Client: My target is a DUF1877 domain-containing protein from Actinoplanes: MPITDYFTAADDRSALAGLAEGPIAAGMPTLESKNLDPVVNLGTLESLLTGMSYDEVIEGPRQGDLISDPEASPESHIVAVTDRLRDALVAADDARLVETAARWSRTEELEGTDPDGLAGFLRDLAALAREGGESHLYCWWAL

The starting design is a 64-residue minibinder: MYKIDFKKLYLELKRDYPFFGYAQAAFIYLHAQFKNKVFDTEEEAEAKYQELYNFLAEVVKALQ

Co-folded model of the target and the binder:
Amino acid sequence: MPITDYFTAADDRSALAGLAEGPIAAGMPTLESKNLDPVVNLGTLESLLTGMSYDEVIEGPRQGDLISDPEASPESHIVAVTDRLRDALVAADDARLVETAARWSRTEELEGTDPDGLAGFLRDLAALAREGGESHLYCWWAL
Amino acid sequence: MYKIDFKKLYLELKRDYPFFGYAQAAFIYLHAQFKNKVFDTEEEAEAKYQELYNFLAEVVKALQ
């Protein structure tokens, strides 16, 4: 299962400090996770949390954007998370996050995933986003 | 106009290949390259979709 660690950084250049060894090793605030894909899974999360259609979400310039050069770093990648999702996570109260996790667990791409586990992830991701202030969210993807 | 449906592509590959995780880096790369590509006709978009599917399927088969 791929490593999908979520972290905050001030900008794309700062985020790249985590590319080689991961954001924890680089001293960045990090939420560890596995197999929570930053493109499809987080695209659906943003849709559910904001009420935008999935198609509207993925058309954005930053959604799923690869910050790292895949030719220079084939074993690990840094993917942008949208500021819209960051802001939606910060704005959501606990009931909203729990409801969203339940709906997210019922999506086809996450079929069979425990909704309580997803609720824990959303609470932790929201806490990470709040602690980051105006920092952007990113995902460090490694196999 | 017509675009590649990357969510559908993801779901079909995960359904068809249990070890799709091995190709997930390639998927992220192709998504970044083509997510905003617009095609004039449905036939052109479908042809590209099939090309991407076949490529990712071959990556999975080579790595599993």

How does it sit?

Consultant: All structures and binding changes here come from computation, not measurement. On the binder's first helix, Lys7, Tyr10 and Leu11 gather around target Glu109. Its second helix lies against target Val39, Val40, His77 and Trp141. Two loop lysines, Lys3 and Lys35, form salt bridges with target Glu59 and Asp65, respectively. Residues are the binder's unless I assign them to the target.

Client: How does Leu11His + Ala25Tyr + Lys35Leu fare?

Consultant: It ranks far worse than the start, with no reliable pose. Leucine cannot keep Lys35's salt bridge to target Asp65, and tyrosine may crowd target His77 and Trp141, but these effects cannot be separated.

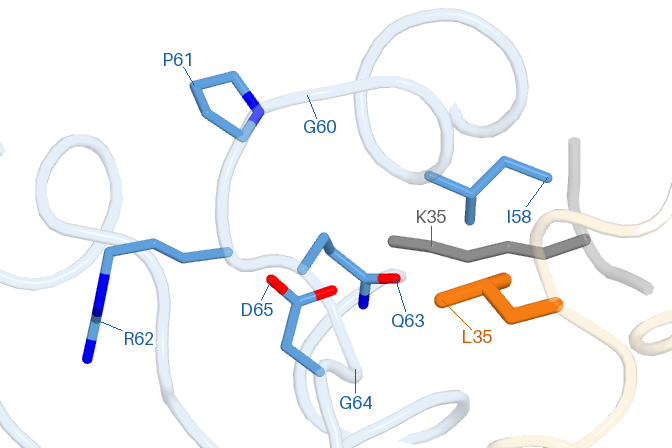
Lys35Leu near target Gln63 and Asp65, with the old side chain gray, the new one orange and target residues blue. Each close-up shows one of several predicted models, with close polar atoms joined by dashes; some don't hold up in repeat predictions, and the text doesn't count them.

Client: And Lys7Glu + Leu11Phe?

Consultant: Predicted binding is reduced. The placement is uncertain, but Lys7 pairs with target Glu109 in the start, so reversing its charge plausibly turns attraction into repulsion.

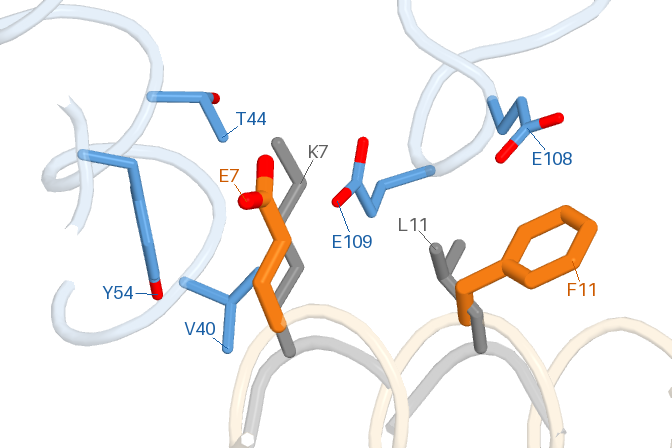
Lys7Glu + Leu11Phe with target Tyr54, Glu108 and Glu109.

Client: What about Tyr10Phe + Leu11Thr + Lys35Tyr?

Consultant: This candidate ranks worse. The binder shifts, and positions 10 and 11 both leave target Glu109. Tyr35 only grazes target Ile58, giving up the lysine's salt bridge and its hydrogen bonds to the target backbone.

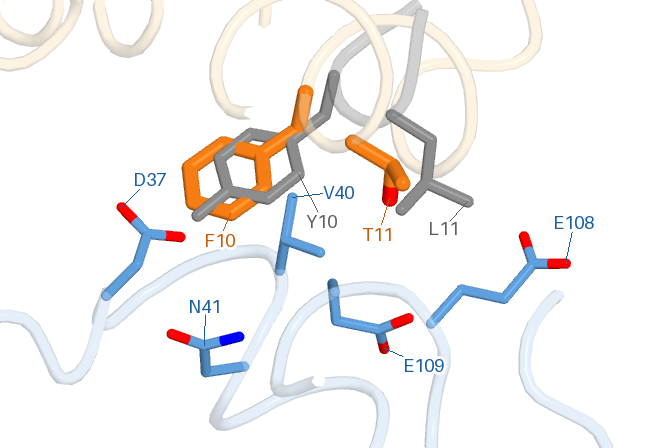
Tyr10Phe + Leu11Thr with target Asp37, Val40, Glu108 and Glu109.

Client: Lys7Gly + Leu11Gln + Tyr29Asn?

Consultant: It is predicted to bind far worse. No dependable pose emerges, though glycine necessarily removes the side chain that reaches target Tyr54 and Glu109, and may loosen the helix.

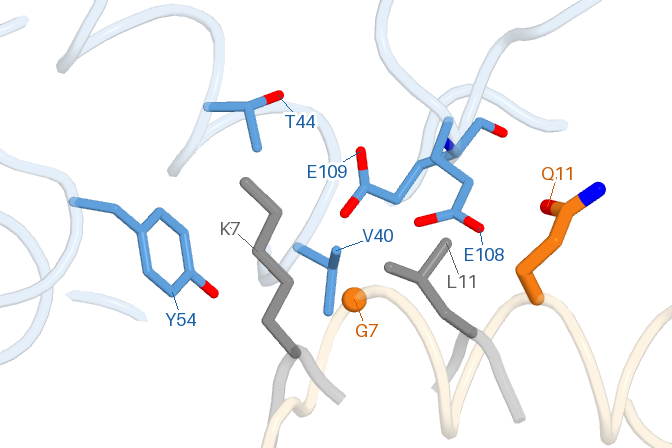
Lys7Gly + Leu11Gln with target Tyr54, Glu108 and Glu109.

Client: What does Tyr22Leu + His31Asn do?

Consultant: Predicted binding is greatly improved, making this the incumbent, the design that subsequent mutations build on. Position 22 still skims target Leu143, and 31 still rests on target Val39. Elsewhere, Ala25 gains a backbone hydrogen bond to target His77, Ile28 moves from target Val39 to that histidine, and Tyr10 meets target Asp37. Smaller side chains may let the helix settle, but neither mutation can be credited alone.

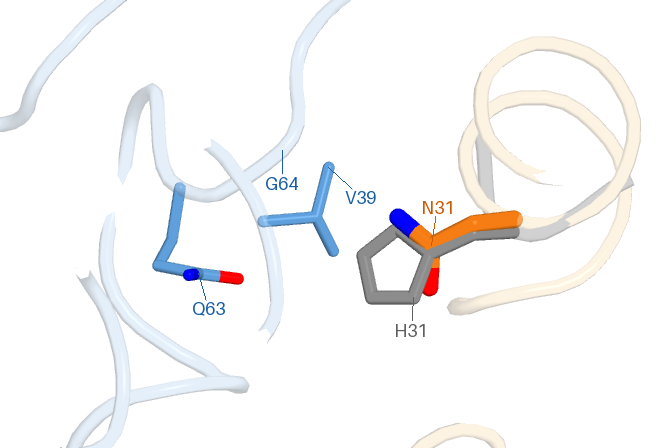
His31Asn with target Val39, Gln63 and Gly64.

Client: And Lys3Gln + Ile28Val on that background?

Consultant: It ranks far worse. Gln3 loses the salt bridge to target Glu59, while the shorter Val28 touches target Leu66 in place of target His77. Ala25's hydrogen bond to that histidine also goes.

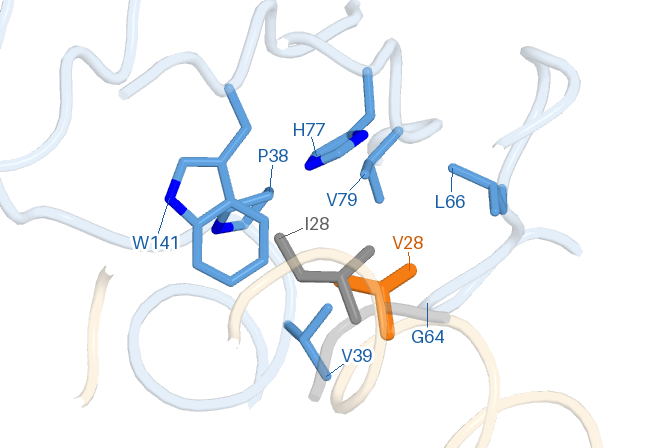
Ile28Val with target Leu66, His77 and Trp141.

Client: How about Leu11Tyr + Lys14Tyr?

Consultant: The pair is predicted to destabilize the complex greatly. Tyr11 leaves target Glu108 and Glu109 for target Val40 and Tyr54. Position 14 hydrogen-bonds to target Asn41 instead of the backbone of target Glu109. The rings find partners, but in a different, apparently poorer pose.

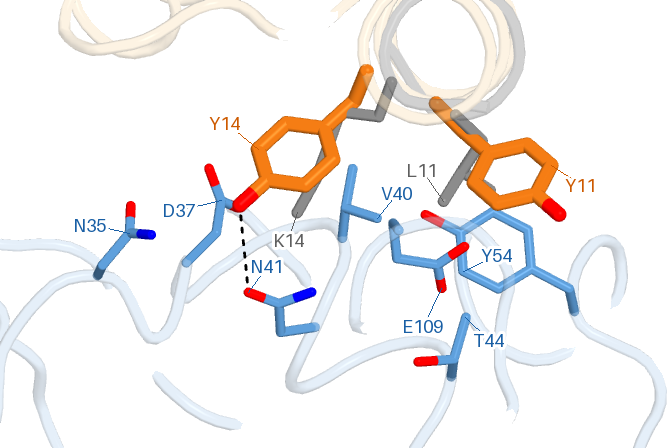
Leu11Tyr + Lys14Tyr with target Val40, Asn41, Tyr54 and Glu109, the old binder overlaid on the new pose.

Client: Leu11Glu + Gln24Gly + Tyr29Trp?

Consultant: Predicted binding is sharply reduced. Glu11 puts negative charge beside target Glu108 and Glu109, probably repelling them. Gly24 loses the hydrogen bond to target Asp37 and most contact with target Trp141, while Trp29 finds no new partner.

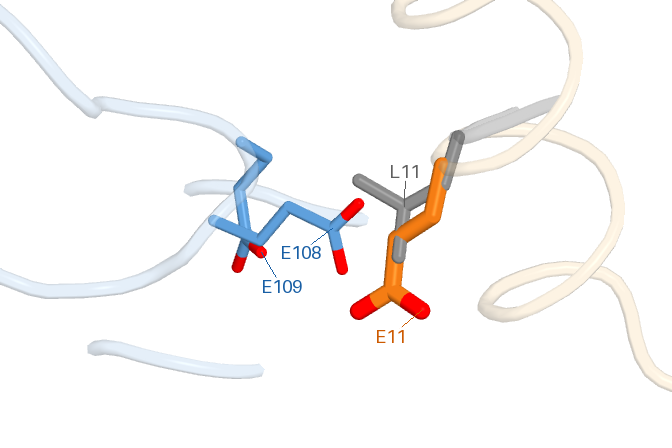
Leu11Glu with target Glu108 and Glu109.

Client: What happens with Gly21Tyr + Gln24Glu?

Consultant: It ranks better and becomes the incumbent. Tyr21 lies against target Pro2 and Leu143, covering surface that glycine hardly reaches, and Tyr10 gains a hydrogen bond to target Asp37. Glu24 stays on target Trp141 but brings a like charge near that aspartate, so the added packing may outweigh an electrostatic cost.

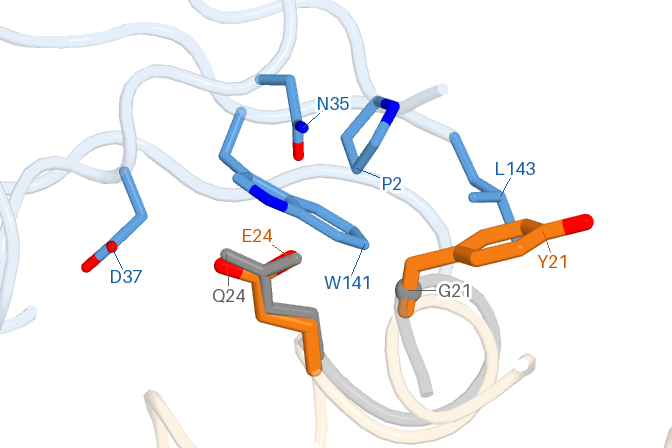
Gly21Tyr + Gln24Glu with target Pro2, Asp37, Trp141 and Leu143.

Client: And Lys7Ser + Glu24Asp + Ala25Val?

Consultant: This is predicted to impair binding severely. Without a trustworthy pose, I can only infer that serine is too short to replace Lys7 against target Thr44, Tyr54 and Glu109, and that valine may crowd target His77.

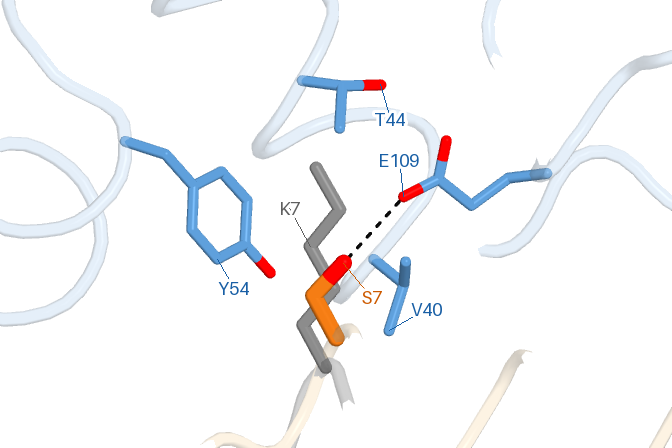
Lys7Ser with target Thr44, Tyr54 and Glu109.

Client: Lys7Thr + Glu24Gln + Ala25Gly?

Consultant: That candidate ranks worse. Thr7 hydrogen-bonds to target Tyr54 but loses target Thr44 and Glu109. Gln24 regains its hydrogen bond to target Asp37 as Tyr10 loses its own, and Gly25 no longer rests on target Trp141.

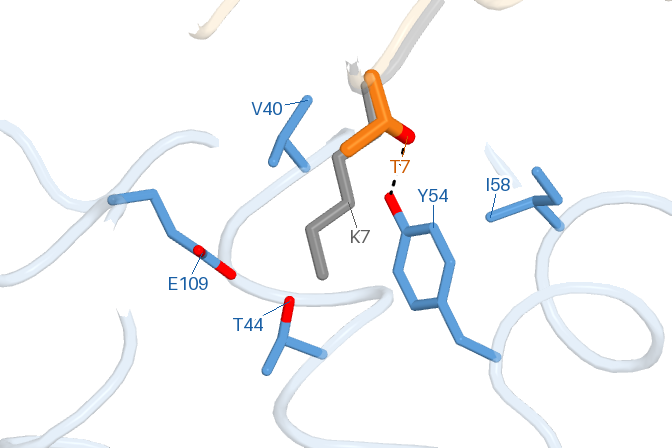
Lys7Thr with target Thr44, Tyr54 and Glu109.

Client: How does Glu24Asp + Ala32Val compare?

Consultant: It is predicted to bind far worse. Aspartate keeps the charge but loses target Trp141, suggesting that reach matters at 24. Val32 only brushes target Leu66, and Lys7 and Lys14 each lose a hydrogen bond to the target.

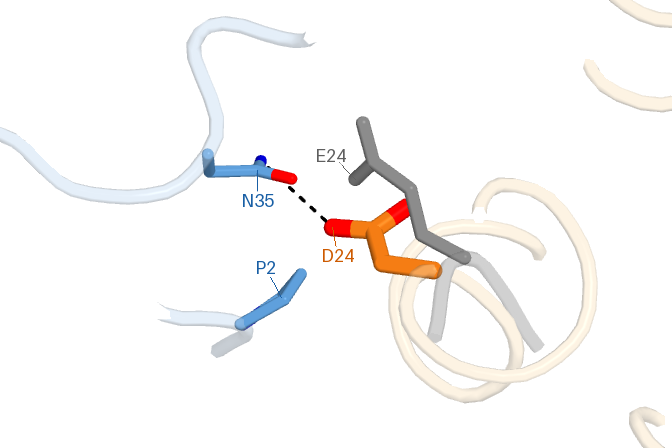
Glu24Asp with target Pro2 and Asn35, the old binder overlaid on the new pose.

Client: Leu22Arg + Tyr29Phe + Ala32Val?

Consultant: Predicted binding is greatly reduced. Phe29 comes away from target Leu66 and Pro70, Ala25 and Ile28 lose their hold on target His77, and Arg22 and Val32 make only glancing contact. Both candidates with Val32 fare badly, though neither isolates it.

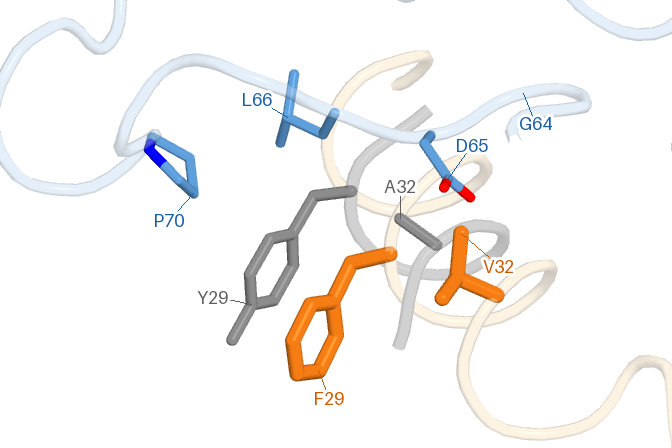
Tyr29Phe + Ala32Val with target Gly64, Asp65, Leu66 and Pro70.

Client: What about Lys7Tyr + Leu11Phe + Ala32Ser?

Consultant: It ranks far worse. Tyr7 packs broadly but replaces the salt bridge to target Glu109 with a hydrogen bond, and Phe11 retains only target Glu108. Ala25 and Ile28 again lose target His77, so bulk on one helix may unseat the other.

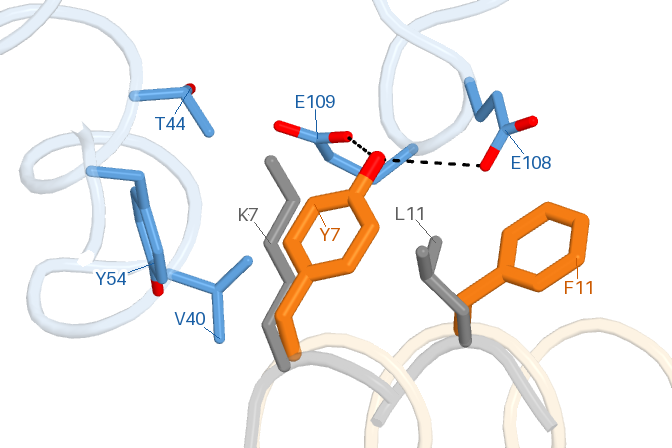
Lys7Tyr + Leu11Phe with target Val40, Tyr54, Glu108 and Glu109.

Client: And Leu11Asn + Tyr21Trp?

Consultant: Predicted binding is essentially unchanged, so the incumbent stays. Asn11 preserves leucine's contacts and hydrogen-bonds to target Glu109, while Trp21 extends to target Met1. Lys7 loses its salt bridge and hydrogen bond, perhaps cancelling those gains.

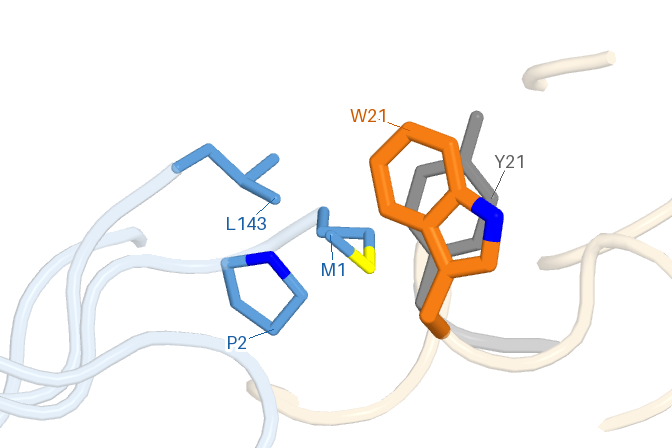
Tyr21Trp with target Met1, Pro2 and Leu143.

Client: Ala25Gly + Tyr29Val + Asn36His?

Consultant: This is predicted to improve binding, and all three mutations carry forward. Val29 keeps target Leu66 and Pro70, Gly25 loses the hydrogen bond to target His77, and His36 merely grazes target Glu59. Those contacts do not explain the gain. It may come from subtle reseating, since Glu24 now hydrogen-bonds to target Trp141 and Ile28 trades target His77 for target Pro38.

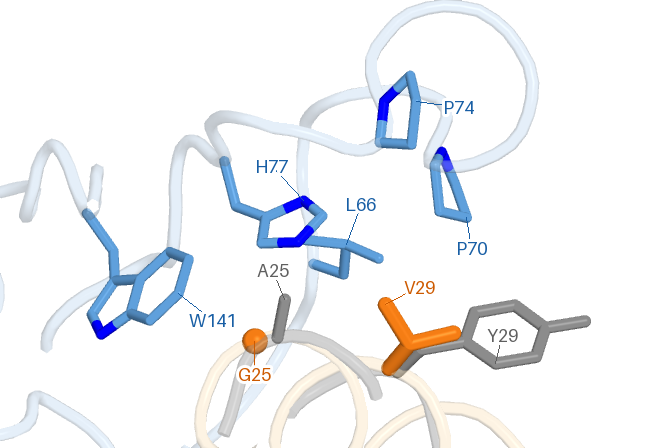
Ala25Gly + Tyr29Val with target Leu66, Pro70, His77 and Trp141.

Client: How does Tyr10Phe + Leu22Ala + Phe27Val do?

Consultant: It ranks far worse than the new incumbent. Phe10 keeps its packing but lacks the hydroxyl that bonds to target Asp37. Val27 loses the hydrophobic patch of target Val39 and Val40, probably for lack of reach. Position 22 stays peripheral.

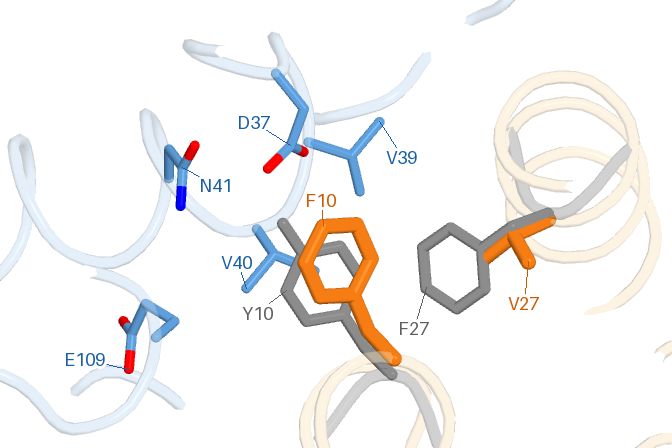
Tyr10Phe + Phe27Val with target Asp37, Val39 and Val40.

Client: And Lys3Tyr + Tyr21Phe?

Consultant: It ranks about the same and is not adopted. The salt bridge to target Glu59 disappears, while Phe21 spreads across target Met1, Pro2 and Leu143, possibly compensating.

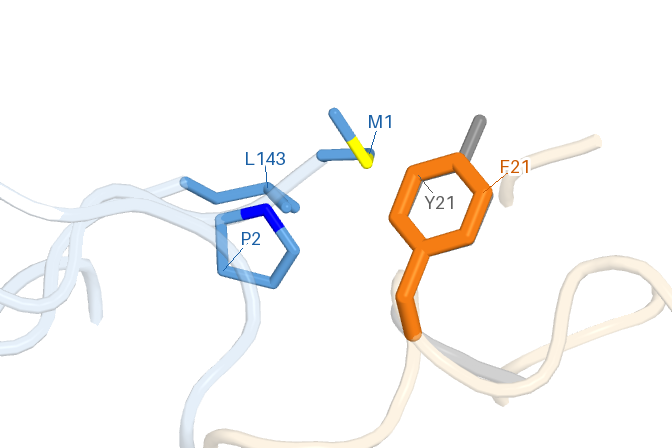
Tyr21Phe with target Met1, Pro2 and Leu143.

Client: Which design ranks best overall?

Consultant: The one carrying Gly21Tyr + Tyr22Leu + Gln24Glu + Ala25Gly + Tyr29Val + His31Asn + Asn36His. It ranks far better than the start, with a confidently predicted interface. Its sequence is: MYKIDFKKLYLELKRDYPFFYLAEGAFIVLNAQFKHKVFDTEEEAEAKYQELYNFLAEVVKALQ

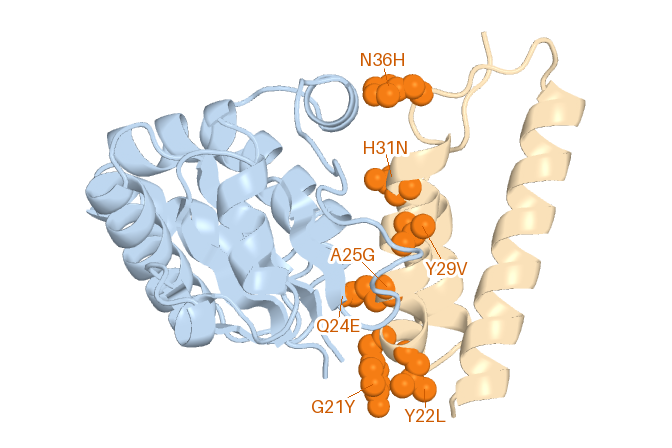
The final complex, with the target pale blue, the binder pale orange and side chains that differ from the start as orange spheres.

Client: What does this target want from a binder?

Consultant: The mutations come in groups, so individual preferences are inferences. On the first helix, the predictions favor Lys7 and Lys14 reaching target Glu109, Tyr10 bonding to target Asp37, and a medium-sized residue such as leucine at 11. In the loops, Lys35 and Lys3 complement target Asp65 and Glu59, though Lys3 may be replaceable.

On the second helix, they favor an aromatic ring at 21 over target Pro2, glutamate's length at 24 against target Trp141, Phe27 on target Val39 and Val40, and Ile28 against target Pro38 and Trp141. Valine suffices at 29 for target Leu66 and Pro70, and Leu22 with Asn31 is worth keeping as a pair.

Candidates rank worse when they put acids at 7 or 11, rings at 11, anything larger than alanine at 25 or 32, or shorter side chains at 7, 24, 27 or 28, so the predictions favor avoiding those changes.